Engineer: The target is a Rieske domain-containing protein from Porphyromonas: MNTIMKSLRSLVTASGLFFFVSCGSSPEPHPLPEAPARLTLDLSGEAYVLRTPLGTLEVRSPRTMDERVGVGGIVIVHGIPQGGSSGYYAYDMACPIEAPELSVIEPYKGNEHEGLILYRCPSCGEVYELGLGIGNPIRGLGRHPLRQYTAILSGELLHISNRR

The starting nanobody, numbered sequentially along the chain, is: QVQLQESGGGLVQAGGSLRLSCAASGTLSKYNVLGWYRQAPGKEREFVAAITHVRITSYADSVKGRFTISRDNAKNTVYLQMNSLKPEDTAVYYCAVFRLSLAAGTIHEYWGQGTQVTVSS

Predicted complex (target, then binder):
Amino acid sequence: MNTIMKSLRSLVTASGLFFFVSCGSSPEPHPLPEAPARLTLDLSGEAYVLRTPLGTLEVRSPRTMDERVGVGGIVIVHGIPQGGSSGYYAYDMACPIEAPELSVIEPYKGNEHEGLILYRCPSCGEVYELGLGIGNPIRGLGRHPLRQYTAILSGELLHISNRR
Amino acid sequence: QVQLQESGGGLVQAGGSLRLSCAASGTLSKYNVLGWYRQAPGKEREFVAAITHVRITSYADSVKGRFTISRDNAKNTVYLQMNSLKPEDTAVYYCAVFRLSLAAGTIHEYWGQGTQVTVSS
Repeated sequence: MNTIMKSLRSLVTASGLFFFVSCGSSPEPHPLPEAPARLTLDLSGEAYVLRTPLGTLEVRSPRTMDERVGVGGIVIVHGIPQGGSSGYYAYDMACPIEAPELSVIEPYKGNEHEGLILYRCPSCGEVYELGLGIGNPIRGLGRHPLRQYTAILSGELLHISNRR
Repeated sequence: QVQLQESGGGLVQAGGSLRLSCAASGTLSKYNVLGWYRQAPGKEREFVAAITHVRITSYADSVKGRFTISRDNAKNTVYLQMNSLKPEDTAVYYCAVFRLSLAAGTIHEYWGQGTQVTVSS
């Protein structure tokens, strides 16, 4: 059985099916488990802080029966527009380095980082930049950005849902 | 206010390299984010790379490790070094700069005209 499995691996390496056998060159899936995200935020009301550049809002638990907040809660930011976006971005607050252990990122304030939206994992110390619509780590401790959700502005309502 | 002019685009074979330049008519240091974006035919414009006023860089996953953004303050120019080019990198590449006006509570954005990059196999 094991000998046959090695032979079959040789036969199937011609496609992306085996796929992620290639050493270090294939993209890895995001470490967070799949979790639903569904929020609607009112920028004229409870989410007013998001109208200001660099504004942030965290939703750590569902506020209604219909709300879903991903793995670690959702942080929403008013950052820099990046093609096809209104400049609002939403991220899961669970640190991908710590997955499957839950570590929730928190605001990081450094004097040298004025004008940026930074969050830090309290467990591993990675810092993520949230304002550019990617959620990239900037300390180099990990290689995955934060899990990102779709944020679509419709009038004064900001709708957050899972990305495809 | 600022005018941006991209250059360095063209036709290149897969695996090749190009360096895009974006010359600004004014001082780049007053902008919080300098970035490169691209748009392929029939697709939405997408983020490629950005550099902040404190030189924090960010890259789209599809270009990480192959592209490098940099800036030269003396020349008021931002660059995109593109290595290991693939046919999928074929697009019009745009330079953009963003200024955060905290007093006005707004983000001002300025875009270049774009430069074509075509990667043939």

Analyst: All structures and binding outcomes here are computed predictions, not measurements.

Engineer: The first mutant is H53N, in the binder's CDR2, where the histidine hydrogen-bonds to the backbone of target E114. What is the consequence for binding?

Analyst: Greatly reduced predicted binding compared with the starting design, and no reliable pose. Asparagine can also donate a hydrogen bond, but it is shorter and has no ring, so it may fail to reach the backbone or fill the same space.

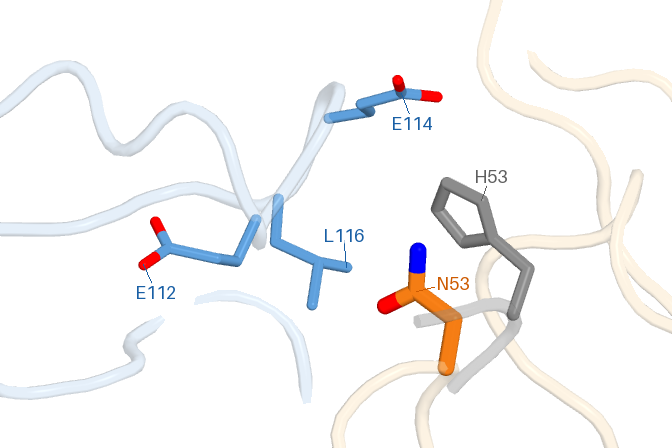
H53N near target E112, E114 and L116, with the old side chain gray, the new one orange and target residues blue. The close-ups each come from a single predicted structure, whose polar contacts are dashed; some don't hold up in repeat predictions, and the text doesn't count them.

Engineer: Binder I56, also in CDR2, rests against target I138. How would I56K change the interaction?

Analyst: It is predicted to weaken it sharply, leaving the binder's placement uncertain. A flexible, charged side chain is probably a poor substitute in a hydrophobic contact between two isoleucines.

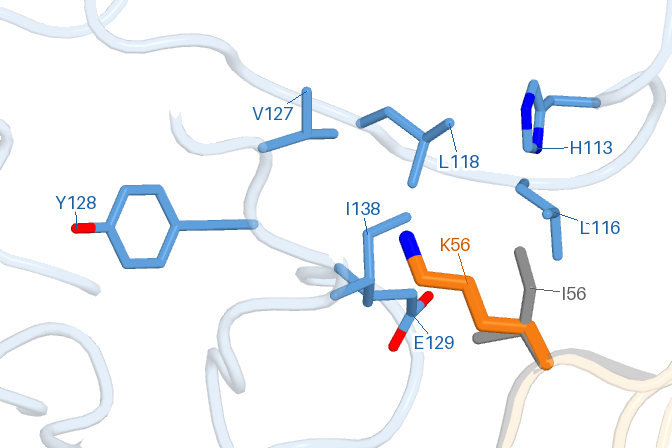
I56K laid onto the earlier design's pose, with target H113, L116, L118, V127, Y128, E129 and I138.

Engineer: Would I56M, at that same contact with I138, bind more weakly or more strongly than the starting design?

Analyst: More weakly, by the prediction, again without a dependable pose. The loss is smaller than with lysine, which fits a preference for nonpolar side chains. But that alone seems insufficient, and isoleucine's compact, branched shape may matter too.

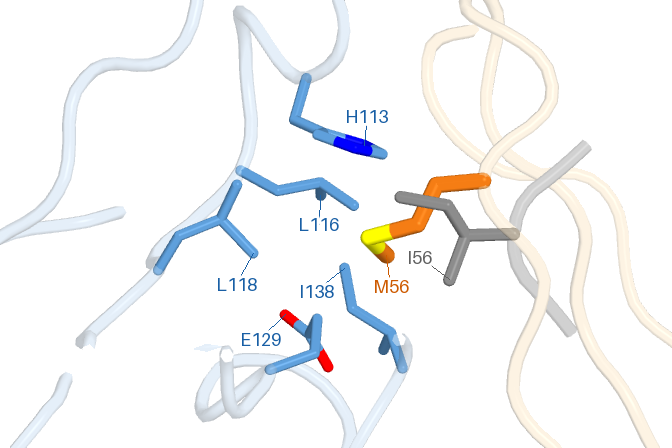
I56M with target H113, L116, L118, E129 and I138.

Engineer: Take Y59Q with F98I. Binder Y59 in CDR2 makes a backbone hydrogen bond to target N136, and F98 in CDR3 lies against target I80. What follows for binding?

Analyst: A large predicted loss, with no trustworthy arrangement of the complex. Isoleucine may cover I80 less well than a broad ring does. Glutamine could in principle keep a backbone bond, though it might alter the local structure. Either mutation could be responsible.

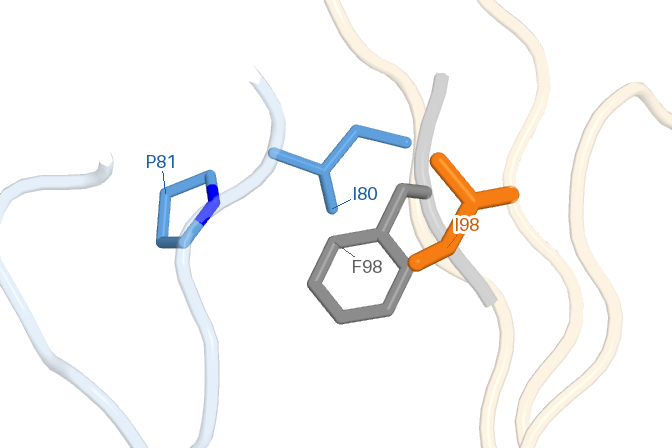
F98I with target I80 and P81.

Engineer: Binder I107 in CDR3 contacts target P53, I80 and P81. What would I107M do to the interaction?

Analyst: It would strengthen it greatly in the prediction, making this the best design so far. M107 keeps P53 and I80 and trades P81 for G79. Binder L102 also gains contacts with target L54 and G115. The longer, unbranched methionine probably fits between these target loops in a way that lets more of CDR3 settle against the surface.

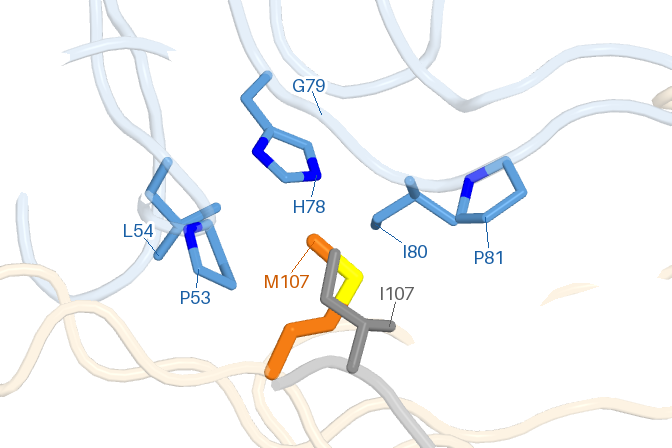
I107M with target P53, L54, H78, G79, I80 and P81.

Engineer: On top of M107, consider N32S and V54F. Binder N32 in CDR1 only grazes target E114 and G115, while V54 in CDR2 sits against E112. Weaker or stronger?

Analyst: Weaker, the prediction says. S32 has no consistent contact, and F54 meets E112 and H113. Binder K30 gains a salt bridge to E112, and Y37 reaches G83. However, binder A50, I56 and L100 lose contact with target L132, I138 and G115, respectively. The bulky ring may shift the binder away from that packing, although N32S could contribute.

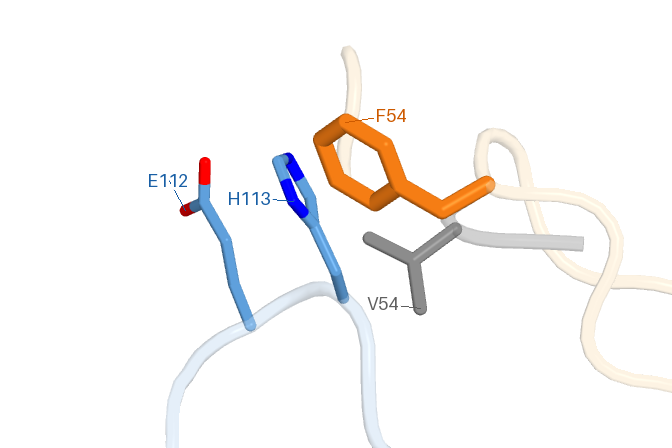
V54F with target E112 and H113, the old binder laid onto the new pose.

Engineer: In CDR3, L100 nestles against target L54, I80 and G115, and G105 brushes T52 and P53. What is the effect of L100S with G105T?

Analyst: Much lower predicted binding than the best design so far, and the pose is unresolved. Serine removes most of a hydrophobic side chain, while threonine restricts a backbone that glycine leaves flexible. Both are plausible costs, and this mutant cannot separate them.

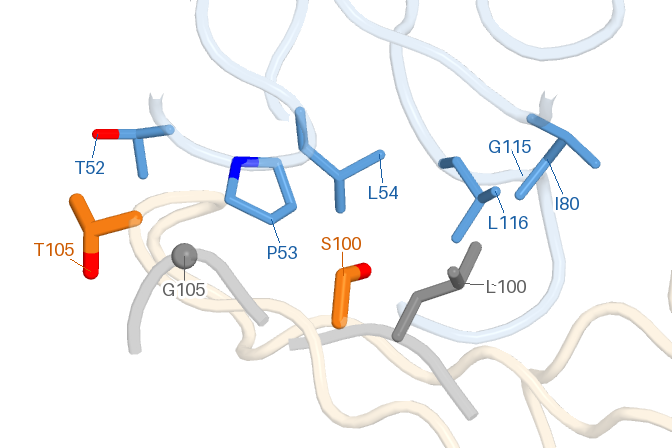
L100S and G105T with target T52, P53, L54, I80, G115 and L116.

Engineer: How would L100Y with E109S change things? The leucine has those same partners, and E109, also in CDR3, only skims target P81.

Analyst: The pair is expected to weaken binding. Y100 touches target P53 and L54 but gives up I80 and G115, and S109 makes no lasting contact. Binder L102 loses L54 and G115, and A50 loses L132. Both mutants at position 100 are consistent with leucine being a good size for the site, but each includes a second mutation.

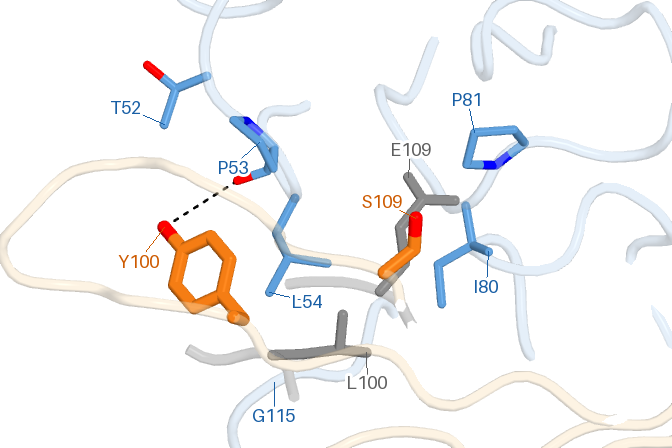
L100Y and E109S with target T52, P53, L54, I80, P81 and G115.

Engineer: Binder V33 in CDR1 leans on target I80, and I56 on I138. Would V33L with I56L bind more weakly or more strongly?

Analyst: Far more weakly, as modelled, with no convincing pose. Both mutations keep hydrophobicity but move the branch point away from the backbone, and V33L adds bulk. A need for isoleucine's shape at 56 would fit the lysine and methionine results too, though V33L may share the blame.

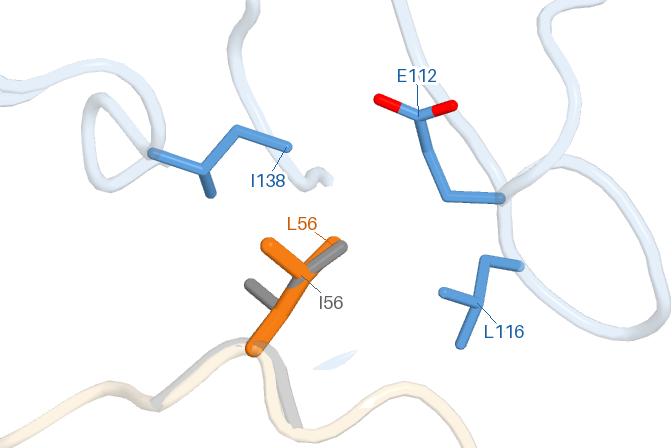
I56L laid onto the earlier design's pose, with target E112, L116 and I138.

Engineer: In CDR2, V54 contacts target E112 and S58 hydrogen-bonds to target N136. What do V54I and S58G together mean for binding?

Analyst: Enhanced predicted binding, so this becomes the best design so far, with M107 retained. I54 lies against target L116 instead of E112, while G58 only brushes L132, I134 and N136. Binder Y31 gains a hydrogen bond to E114 and packing with E114 and G115, although L102 loses L54 and M107 loses G79. A hydrophobic partner may suit position 54 better, and glycine may let CDR2 settle differently. Neither mutation can be credited alone.

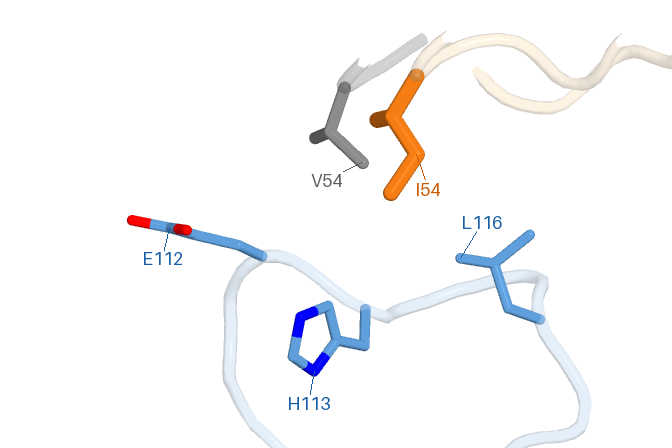
V54I with target E112, H113 and L116.

Engineer: From that design, how would Y31R with A50Y alter the interaction? Y31 in CDR1 has its contacts with E114 and G115, and A50 in CDR2 touches target L132.

Analyst: It would weaken it severely, according to the prediction. R31 hardly meets E114 despite their opposite charges. Y50 contacts L132 and I134, and binder T57, L100 and L102 gain contacts. But binder H53 loses its bond to the E114 backbone, T52 loses L132, and Y37 loses its packing with Q82. A large ring at 50 may wedge the surfaces apart, and removing the ring at 31 may add to the loss.

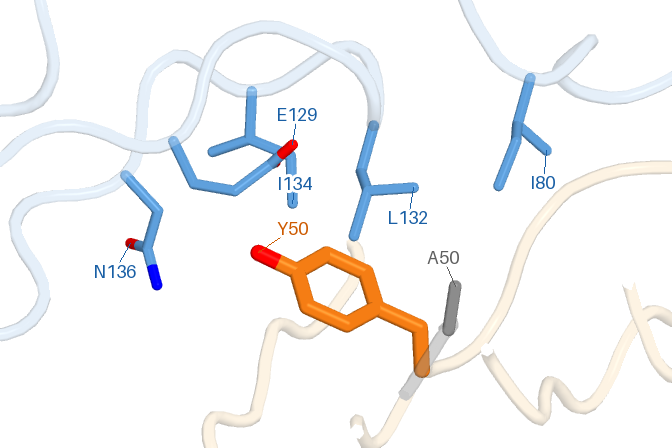
A50Y with target I80, E129, L132, I134 and N136.

Engineer: What about Y31P alone, replacing the tyrosine that meets E114 and G115? Weaker or stronger?

Analyst: Much weaker, in the prediction. P31 keeps only the G115 contact. Proline cannot reproduce tyrosine's hydrogen bond and also constrains the backbone, so the cost may come from reshaping CDR1 as well as from losing E114.

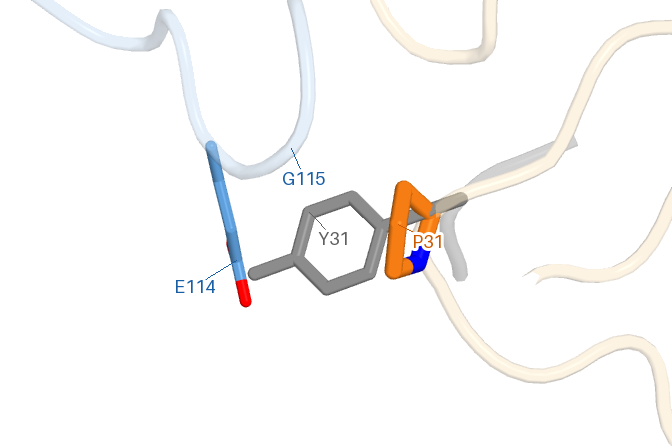
Y31P with target E114 and G115.

Engineer: In CDR2, T57 lightly touches target L132 and N136, and G58 is similarly loose against L132, I134 and N136. What is the consequence of T57S with G58A?

Analyst: Essentially unaltered predicted binding, so neither is carried forward. S57 grazes N136, and the methyl of A58 sits against L132 and I134. Binder Y31 loses its contacts, while N32 bonds to the E114 backbone and Y37 and R45 reach G83. These changes may balance out, which suggests that Y31's contacts are replaceable.

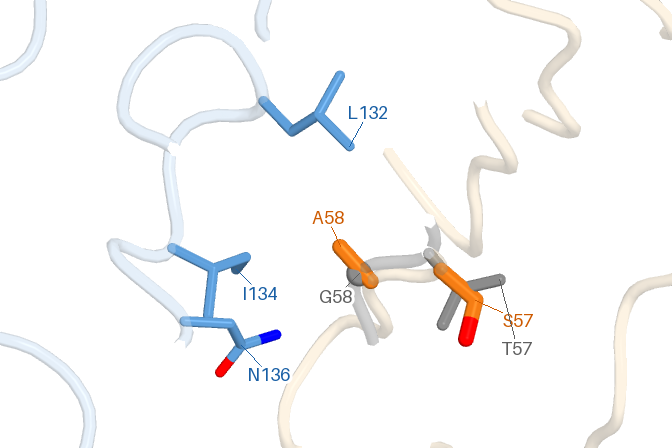
G58A and T57S with target L132, I134 and N136.

Engineer: Binder T52 in CDR2 contacts target L116 and L132. How would T52S affect the interaction?

Analyst: It likely wouldn't change predicted binding, and threonine stays. S52 keeps L116 but loses L132, so the contact that threonine's extra methyl seems to provide probably contributes little.

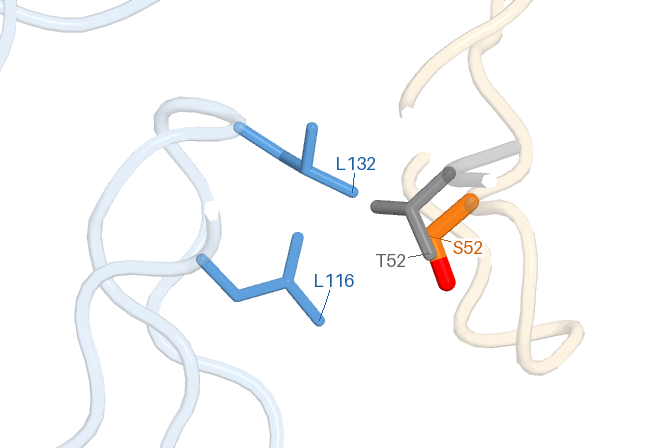
T52S with target L116 and L132.

Engineer: Binder F98 covers target I80 and P81. Would F98Y bind more weakly or more strongly than the best design so far?

Analyst: More weakly, by the prediction, although Y98 keeps both partners. Binder Y37 gains a hydrogen bond to Q82 and contact with G83, and L102 regains L54, while Y31 loses E114 and G115. The contacts don't clearly explain the drop. One possibility is that the added hydroxyl sits poorly in nonpolar surroundings.

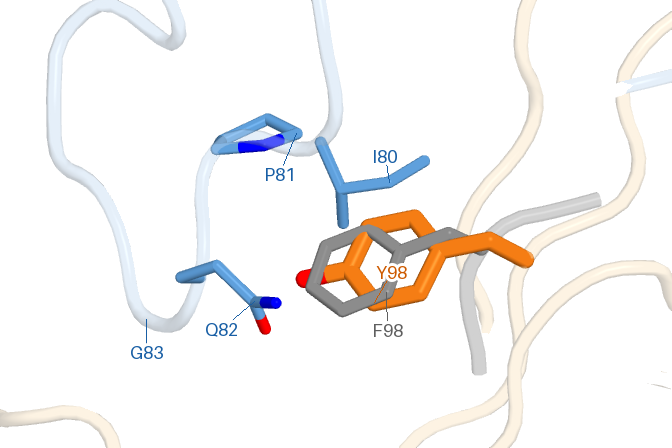
F98Y with target I80, P81, Q82 and G83.

Engineer: And what does G58N do to binding, where the glycine makes only glancing contact with L132, I134 and N136?

Analyst: It greatly reduces predicted binding, even though N58 hydrogen-bonds to target E129 and N136 and touches L132. Binder Y31 loses its contacts, while N32, E44 and I54 pick up E114, G84 and E112, respectively. Y31 also disengages in the neutral mutant containing G58A, so that is an incomplete explanation. Serine, glycine and alanine all appear workable at 58, suggesting that asparagine takes too much room and shifts the binder.

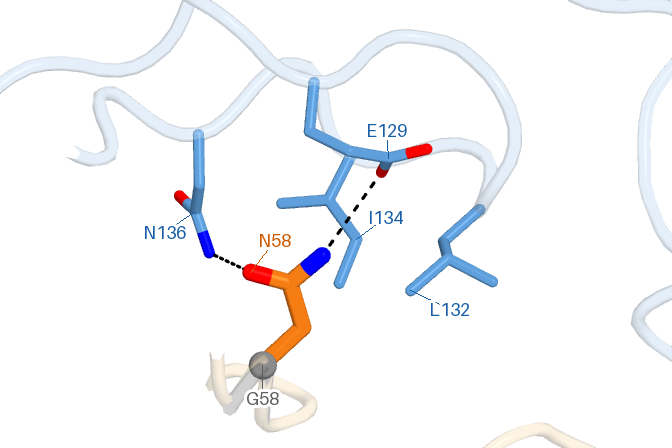
G58N with target E129, L132, I134 and N136, the old binder laid onto the new pose.

Engineer: Which design comes out best overall?

Analyst: The one carrying V54I, S58G and I107M. It is predicted to bind far better than the start, with a confidently modelled interface: QVQLQESGGGLVQAGGSLRLSCAASGTLSKYNVLGWYRQAPGKEREFVAAITHIRITGYADSVKGRFTISRDNAKNTVYLQMNSLKPEDTAVYYCAVFRLSLAAGTMHEYWGQGTQVTVSS

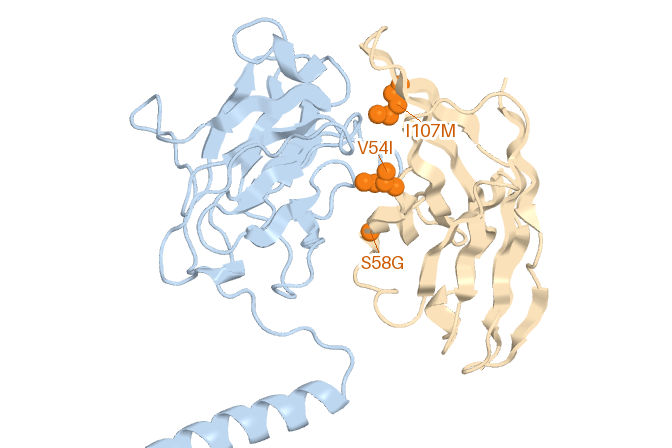
The whole final complex, with the target pale blue, the binder pale orange and side chains that differ from the start as orange spheres.

Engineer: What does this target want from a binder?

Analyst: The predictions favor closely fitted hydrophobic side chains, with a few polar contacts. Around target P53, I80 and P81, they favor methionine at binder 107, the clearest single gain, and phenylalanine at 98. Valine at 33 and leucine at 100 also look worth keeping, though the evidence comes from paired mutations. Framework Y37 and F47 meet target Q82 in the model, but neither is varied.

Around target L116, L132 and I138, they favor isoleucine at binder 56, isoleucine at 54 together with glycine at 58, and small residues at 50 and 52. At target E114, they favor histidine at 53 for the backbone hydrogen bond, with tyrosine at 31.

They argue against proline at 31, asparagine at 53 or 58, lysine or methionine at 56, a hydroxyl on the ring at 98 and, less certainly, large rings at 50, 54 or 100. An extra hydrogen bond or salt bridge does not ensure better predicted binding when the surrounding fit changes.